Engineer: The target is a thioesterase family protein from Alphaproteobacteria: MPSKDSPAFFREEGGVFHGNDPARGPWSPDHCHAGPVTGLVVRAAEGAVGPGKVLTRLTIDVLRPLPLSGLVVSVEVDRATRTLSTTRVEVHDLDGTRCVAGTSMHLARKDLGAVPTAQVAAPRFEEAEERPSVLVGGIHDKPSFGHFIDMAFHDGAHAVPGPKTVWMRVPPVLEGEEPSPIQSICPLADCGNGISWNAPPSVLGFMNTDLTLQIHREPVSDWMASTSVSHWQGNGVGMSQSVLFDTEGPVGVALQTLVLHPPR

The starting nanobody, numbered sequentially along its chain, is: DVQLVESGGGLVQAGGSLRLSCAASGFTKKVIISYWGRQAPGKGREWVSGIDDEGGGTAYASSVKGRFTISRDNAKNTLYLQMNNLKPEDTALYYCARQVSIFGPNDYWGQGTQVTVSS

Backbone model:
């Protein structure tokens, strides 16, 4: 289903966020993918700080599975100055279990006009071909995240392992609400390990335990790209490393800590 | 019933060539990628080469790139691995697999065909 025709990731009733099918992850029919939930975390942090500052860093730990059946998000502004604010954000299930804990940093907007910046190579969307998502399936058959996102690929590199660049366009985070650009990049930002795995789970299993996002420019397009690589080590640890882009160039980076485990 | 049956292994001298085949049947789920893996004695499984089923993209492990070529024949539902300039370190049990998801233990596996490369 094209993402523009998709339900939003979540709906809200009385302060409780319920996951729609697009928010479902691959490991349980009853749990969310962490990417859309990261969008809820960004939304809460942005709401608490206000539009005069822009979110520039988010770090979250994913501590427990995230039920589709209901999540409660809490935010506390930790530091607030004219230039900088920080928040702490938590996500709990309906039993009160803390599932996500995170922190954000926001910087005051200024108008400095044109300033010099790094000139780096960036992927070009017009050189990519839209193709079916490779993030479909899992251990269940219910409609999930991968069925509701759009993807595009370069050079025929579609589902093969190794470092690669993918383009993604996603549904809105919350029903009836336009997402911020930072909210909209969160699902892609959480896909670094799934984009750049080095061998299938039948050879070596992998999962992320966290996500760190650092943004220097708010995205201005709905299609966004990640150039990702996964570094795996024989002691069972790893890291995914992603450079994030919109159609105009680089916007930030994402990092994930990886746990590696033998196949089942 | 899903089946993957490898053939074409054997004993070959260093510098030689072999072509492996993998016949597939019984799949009801959409396959994302078809690939060859190998397992040498005393080592873990190693991914060798893959081909995606949608766009024809291919990838190779650095140890085999330029020497091995993966291909498929969709009419015969068969995956191939052309192995050229074989080296003793290529000695392994070679197996084909089909992956229906990147997230879980959804792979379907053949039993493998032995390749032995002598000095």
């Amino acid at each position: 289903m094209p993402s523009k025709d998709s339900p939003a990731f979540f709906r809200e009733e009385g302060g409780v966020f319920h996951g729609n099918d697009p928010a479902r992850g691959p490991w349980s029919p009853d749990h969310c993918h962490a990417g859309p939930v990261t969008g809820l975390v960004v939304r809460a942090a942005e709401g608490a700080v206000g539009p005069g500052k822009v979110l520039t860093r988010l770090t979250i730990d994913v501590l427990r599975p995230l039920p589709l059946s209901g999540l409660v998000v809490s935010v506390e502004v930790d530091r607030a100055t004219r230039t900088l604010s920080t928040t702490r954000v938590e996500v709990h299930d309906l039993d009160g279990t803390r599932c996500v804990a995170g922190t954000s940093m926001h910087l005051a907007r200024k108008d400095l006009g044109a300033v010099p910046t790094a000139q780096v190579a960036a992927p070009r969307f017009e050189e990519a071909e839209e193709r079916p998502s490779v993030l479909v399936g899992g251990i269940h058959d219910k409609p999930s995240f991968g069925h509701f996102i759009d993807m595009a690929f370069h050079d025929g590199a579609h589902a093969v392992p190794g470092p690669k660049t993918v383009w993604m366009r996603v549904p809105p985070v919350l029903e009836g609400e336009e997402p911020s650009p930072i909210q909209s990049i969160c699902p892609l930002a959480d896909c670094g390990n799934g984009i750049s795995w080095n061998a299938p789970p039948s050879v070596l299993g992998f999962m992320n335990t966290d996500l760190t996002l650092q943004i220097h420019r708010e995205p201005v397009s709905d299609w966004m790209a990640s150039t990702s690589v996964s570094h795996w080590q024989g002691n069972g640890v790893g890291m995914s490393q992603s450079v994030l882009f919109d159609t105009e160039g680089p916007v930030g980076v994402a990092l994930q800590t990886l746990v590696l485990h033998p196949p089942r | 019933d899903v089946q993957l049956v490898e053939s074409g292994g054997g004993l070959v001298q260093a510098g030689g060539s072999l072509r492996l085949s993998c016949a597939a049947s019984g799949f009801t789920k959409k396959v994302i990628i078809s690939y060859w893996g190998r397992q040498a004695p005393g080592k873990g499984r190693e991914w060798v080469s893959g081909i995606d089923d949608e766009g024809g993209g291919t990838a190779y492990a650095s140890s085999v790139k330029g020497r091995f070529t993966i291909s498929r024949d969709n009419a015969k539902n068969t995956l191939y691995l052309q192995m050229n300039n074989l080296k003793p370190e290529d000695t392994a049990l070679y197996y084909c697999a089909r992956q229906v998801s990147i997230f879980g233990p959804n792979d379907y596996w053949g039993q493998g065909t032995q390749v032995t490369v002598s000095s």

Analyst: All structures and binding outcomes here are computed predictions, not measurements.

Engineer: What would you expect from G104E in the binder's CDR3?

Analyst: Expect weaker binding, likely. The glycine only grazes target P201, and with glutamate the binder cannot be placed reliably. The loop may need glycine's small size or flexibility, so it stays.

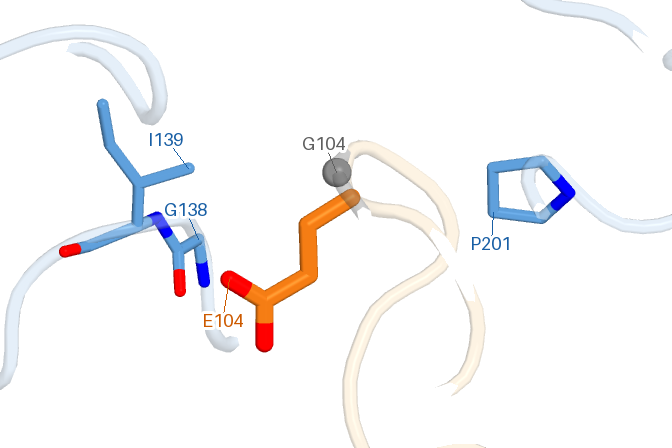
G104E is shown with target G138, I139 and P201, with the old residue gray, the new one orange and the target blue. The close-ups each come from a single predicted structure, whose polar contacts are dashed; the discussion ignores those that don't recur across predictions.

Engineer: Suppose someone swaps in S101F, also in CDR3. Is that an upgrade?

Analyst: No, it is predicted to be more of a wash. Serine rests against target G137 and hydrogen-bonds to the G138 backbone. Phenylalanine keeps the first contact but trades the bond for packing against target P26. Meanwhile, binder F103 leaves P26 and picks up target G194. The gains and losses may cancel, and the parent sequence keeps serine.

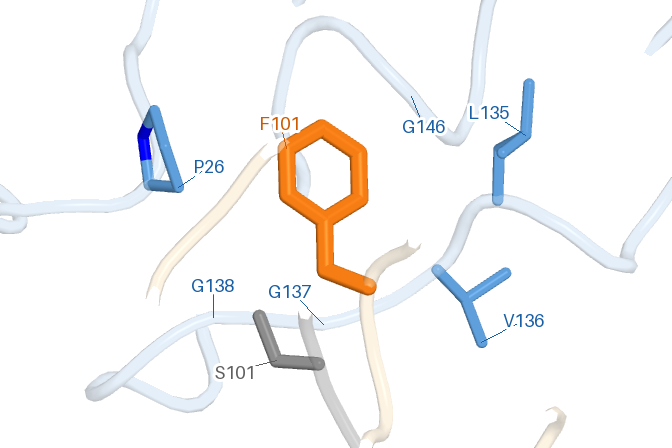
S101F is shown with target P26, G137 and G138.

Engineer: Relative to the parent sequence, is D52Y in CDR2 predicted to bind tighter or looser?

Analyst: Far looser, by prediction. Aspartate lies against target H158 and A159 and hydrogen-bonds to the H158 backbone. The tyrosine design has no dependable bound arrangement, perhaps because the ring is too bulky to sit so near that target loop. It is dropped.

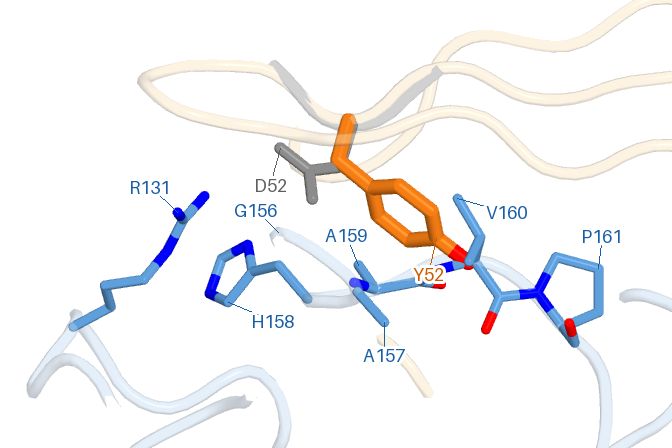
D52Y is overlaid on the parent's pose beside target H158, A159 and V160.

Engineer: What should I expect from I33L in CDR1?

Analyst: Expect stronger binding, probably. Isoleucine touches target A159 and V160, whereas leucine gives up A159, keeps V160 and reaches P161 and W197. Moving the branch one carbon farther from the backbone seems to fit the same volume better into this hydrophobic patch. This design becomes the parent sequence.

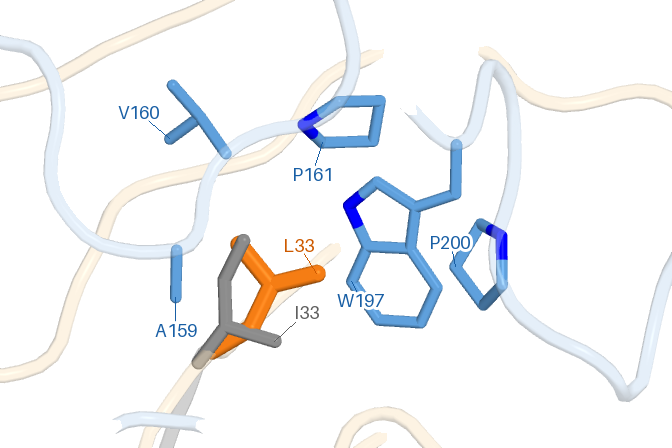
I33L is shown with target A159, V160, P161 and W197.

Engineer: Would D52S be an upgrade on that new parent?

Analyst: No, a predicted downgrade. Here aspartate sits against target H158, while serine only brushes A159 and V160. Binder S101 also loses a hydrogen bond to the target's V136 backbone. Avoiding bulk is apparently not enough, and aspartate's particular shape and charge may both matter. It stays.

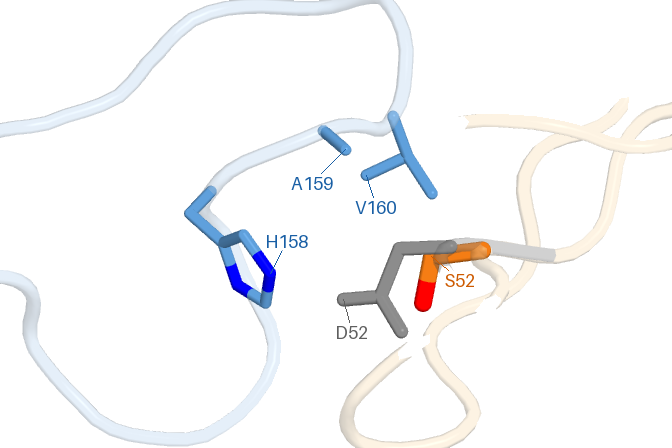
D52S is shown with target H158, A159 and V160.

Engineer: Does Y35V in CDR1 make the modelled binding tighter or looser?

Analyst: Looser, as modelled. Tyrosine lies against target P200 and hydrogen-bonds to S202. Valine keeps the proline contact but has neither the reach nor the hydroxyl for that bond, which probably explains the loss. Tyrosine is kept.

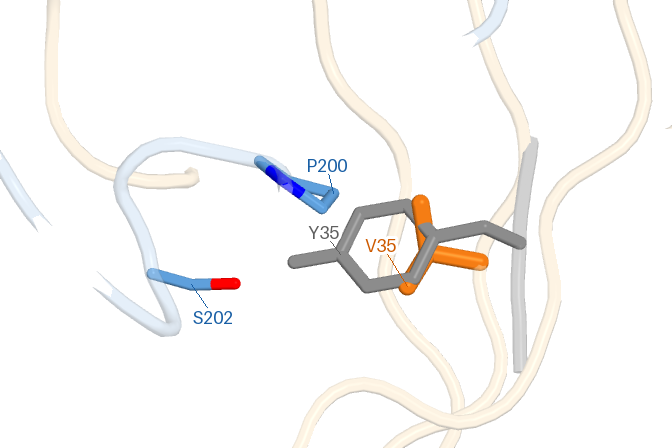
Y35V is shown with target P200 and S202.

Engineer: What would you expect if Q99W were applied to CDR3?

Analyst: Expect much weaker binding. Glutamine contacts target W197, and tryptophan adds P200 and P201. Binder G57 and D107 even gain hydrogen bonds to the target backbone. However, binder I32, L33 and W47 lose their contacts with target A159, P161 and A199, respectively. The large ring may make its own contacts at the expense of the surrounding fit, so glutamine remains.

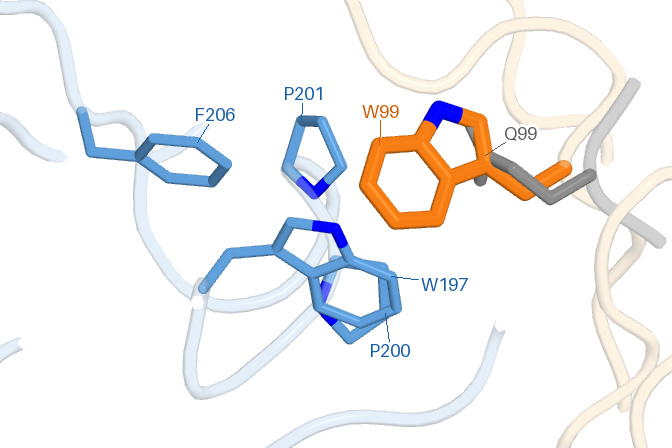
Q99W is shown with target W197, P200, P201 and F206.

Engineer: Suppose Y35I goes in. Is that an upgrade?

Analyst: No, the prediction is a large downgrade. Like valine, isoleucine keeps target P200 and forfeits the S202 bond. Binder R45 also loses its bond to the S202 backbone, while binder L33 and E54 part from target P161 and H158. That wider disturbance could be why it costs more than valine. The parent sequence stands.

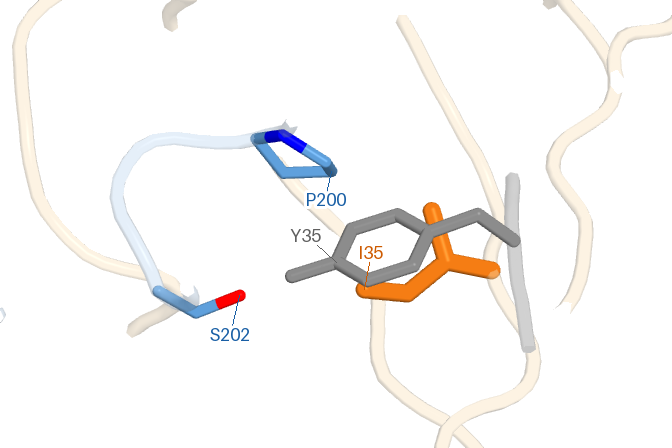
Y35I is shown with target P200 and S202.

Engineer: Is the D52H design predicted to be a tighter or a looser binder?

Analyst: It is expected to be much looser. Aspartate nestles against target H158, but histidine leaves the binder with no convincing placement. As with tyrosine, a ring may not fit here, though there are no reliable contacts to confirm that. Aspartate stays.

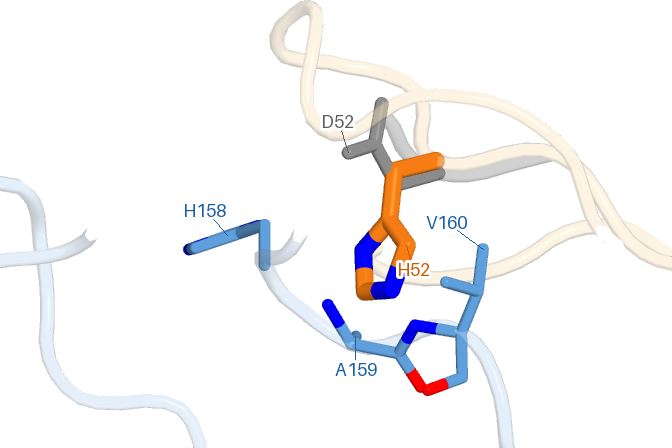
D52H is overlaid on the parent's pose beside target H158, A159 and V160.

Engineer: What do you expect from I102L in CDR3?

Analyst: Expect weaker binding, likely. Isoleucine spans target V134, G194 and W197, while leucine holds only W197. The same substitution helps at binder position 33, but this patch appears to suit a branch close to the backbone. Isoleucine is retained.

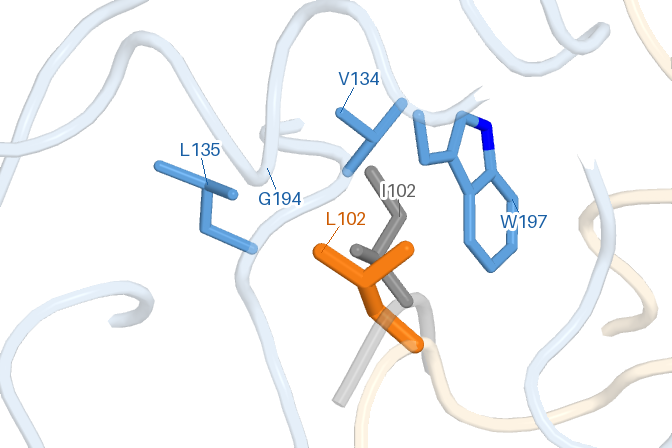
I102L is shown with target V134, L135, G194 and W197.

Engineer: Would swapping in I32V, in CDR1, be an upgrade?

Analyst: No, it is computed to be a downgrade. Isoleucine presses against target A159, which valine scarcely reaches. One extra carbon seems to be what closes the gap, and the parent sequence keeps it.

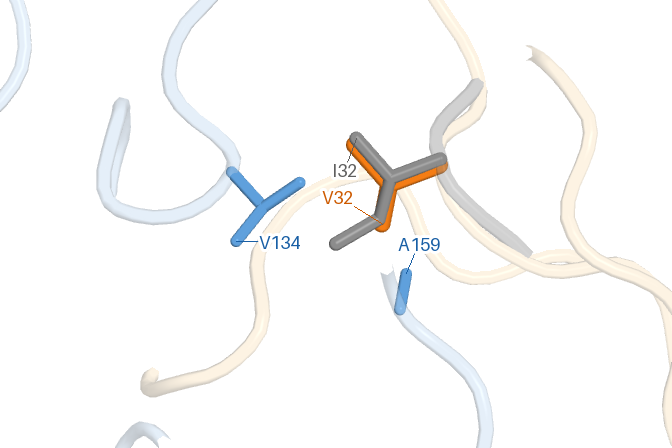
I32V is shown with target V134 and A159.

Engineer: With E54D in CDR2, is predicted binding tighter or looser?

Analyst: Tighter, in the prediction. Glutamate simply leans on target H158. Aspartate keeps that contact, hydrogen-bonds to H158 and forms a salt bridge with target R131. The charge is unchanged, so the shorter side chain probably positions it better. Binder D52 and G57 also gain bonds to the target backbone at A159 and G156, although binder A59 loses touch with target V160. This design, carrying I33L and E54D, becomes the parent sequence.

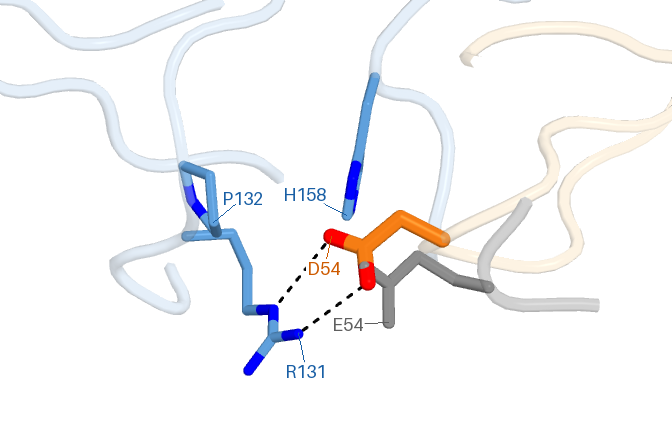
E54D is shown with target R131, P132 and H158.

Engineer: What would you expect from L33A on that parent?

Analyst: Expect weaker binding. Leucine covers target V160, P161 and W197, whereas alanine meets only A159. Binder D54 also comes away from target H158, and binder W47 from target A199. New packing by binder D52 and A59 apparently cannot make up for the uncovered hydrophobic patch, so leucine stays.

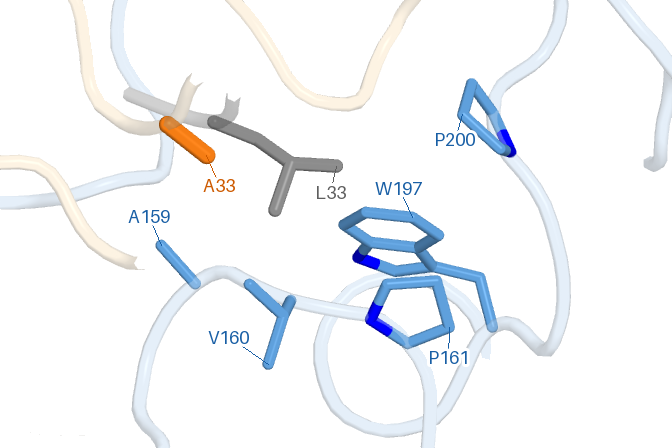
L33A is shown with target A159, V160, P161 and W197.

Engineer: Suppose someone swaps in Y35M. Is that an upgrade?

Analyst: No, a large predicted downgrade. Methionine still meets target P200, but target S202 loses its bonds from both this position and binder R45. Among other shifts, the hydrogen bond to target H158 passes from binder D54 to D52. Valine, isoleucine and methionine all keep the proline contact, which suggests that hydrophobic packing alone cannot replace tyrosine's ring and hydroxyl. The parent sequence is unchanged.

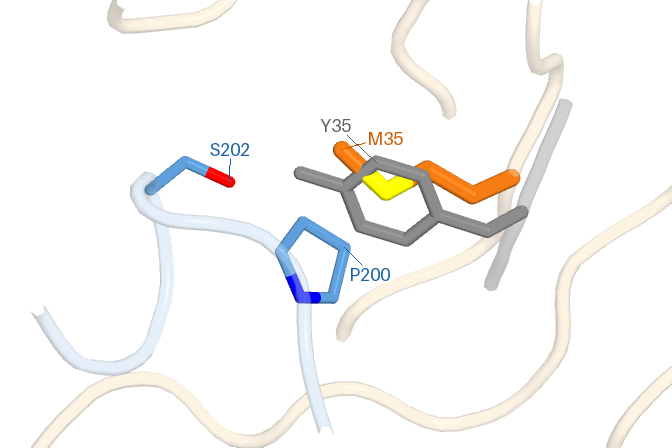
Y35M is shown with target P200 and S202.

Engineer: Relative to the parent sequence, is D54I modelled as tighter or looser?

Analyst: It is modelled as far looser. Aspartate has a salt bridge to target R131 and a hydrogen bond to H158. Isoleucine can form neither, and only skims those residues and V134. Packing elsewhere shows both gains and losses, but the likeliest cause is the missing carboxylate at this polar site. Aspartate remains.

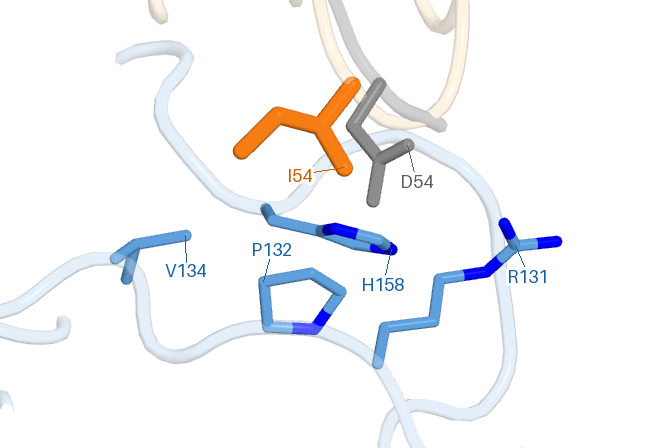
D54I is shown with target R131, V134 and H158.

Engineer: What should I expect from G55A in CDR2?

Analyst: Expect weaker binding, likely. Glycine makes only glancing contact with target G156 and H158, while alanine settles against R131 and G156. Binder D52 and A59 gain packing too, and binder W47 loses target A199. These contacts do not readily explain the result. The loop may favor a backbone shape that is easier for glycine, which is kept.

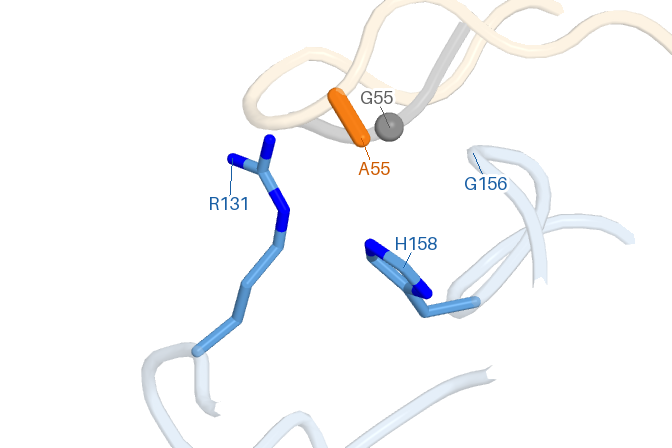
G55A is shown with target R131, G156 and H158.

Engineer: Which design comes out best overall?

Analyst: The one carrying I33L and E54D. It is predicted to bind far better than the starting nanobody, with a confidently modelled interface. Its sequence is: DVQLVESGGGLVQAGGSLRLSCAASGFTKKVILSYWGRQAPGKGREWVSGIDDDGGGTAYASSVKGRFTISRDNAKNTLYLQMNNLKPEDTALYYCARQVSIFGPNDYWGQGTQVTVSS

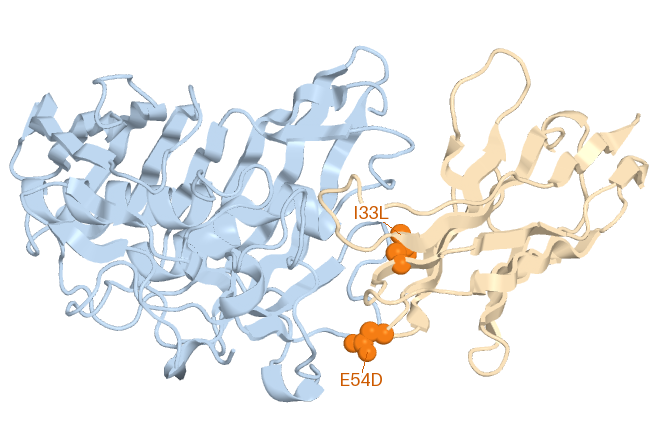
The whole complex is shown with the target pale blue, the binder pale orange, and binder L33 and D54 as orange spheres.

Engineer: What does this target want from a binder?

Analyst: The predictions favor closely fitted hydrophobic side chains around target W197. That means leucine at binder position 33, also reaching target V160 and P161, and isoleucine at 102, also reaching target V134 and G194. Isoleucine at binder position 32 has the length to meet target A159.

For polar contacts, they favor tyrosine at binder position 35, spanning target P200 and S202, and aspartates at binder positions 52 and 54. The first aspartate bonds to the target backbone from H158 to V160, and the second pairs with R131 and H158.

The modelled interface also rests on binder W47 against target P161 and P200, binder F103 against target P26, W27 and L135, and binder R45 and D107 bonding to target S202, though no substitution tests those positions. Binder position 101 accepts serine or phenylalanine about equally.

On the binder, the predictions argue against rings or serine at 52, tryptophan at 99, aliphatic replacements at 35 or 54, shorter side chains at 32 or 33, and G55A or G104E. They favor keeping the surrounding fit intact, since a substitution can add contacts and still weaken predicted binding.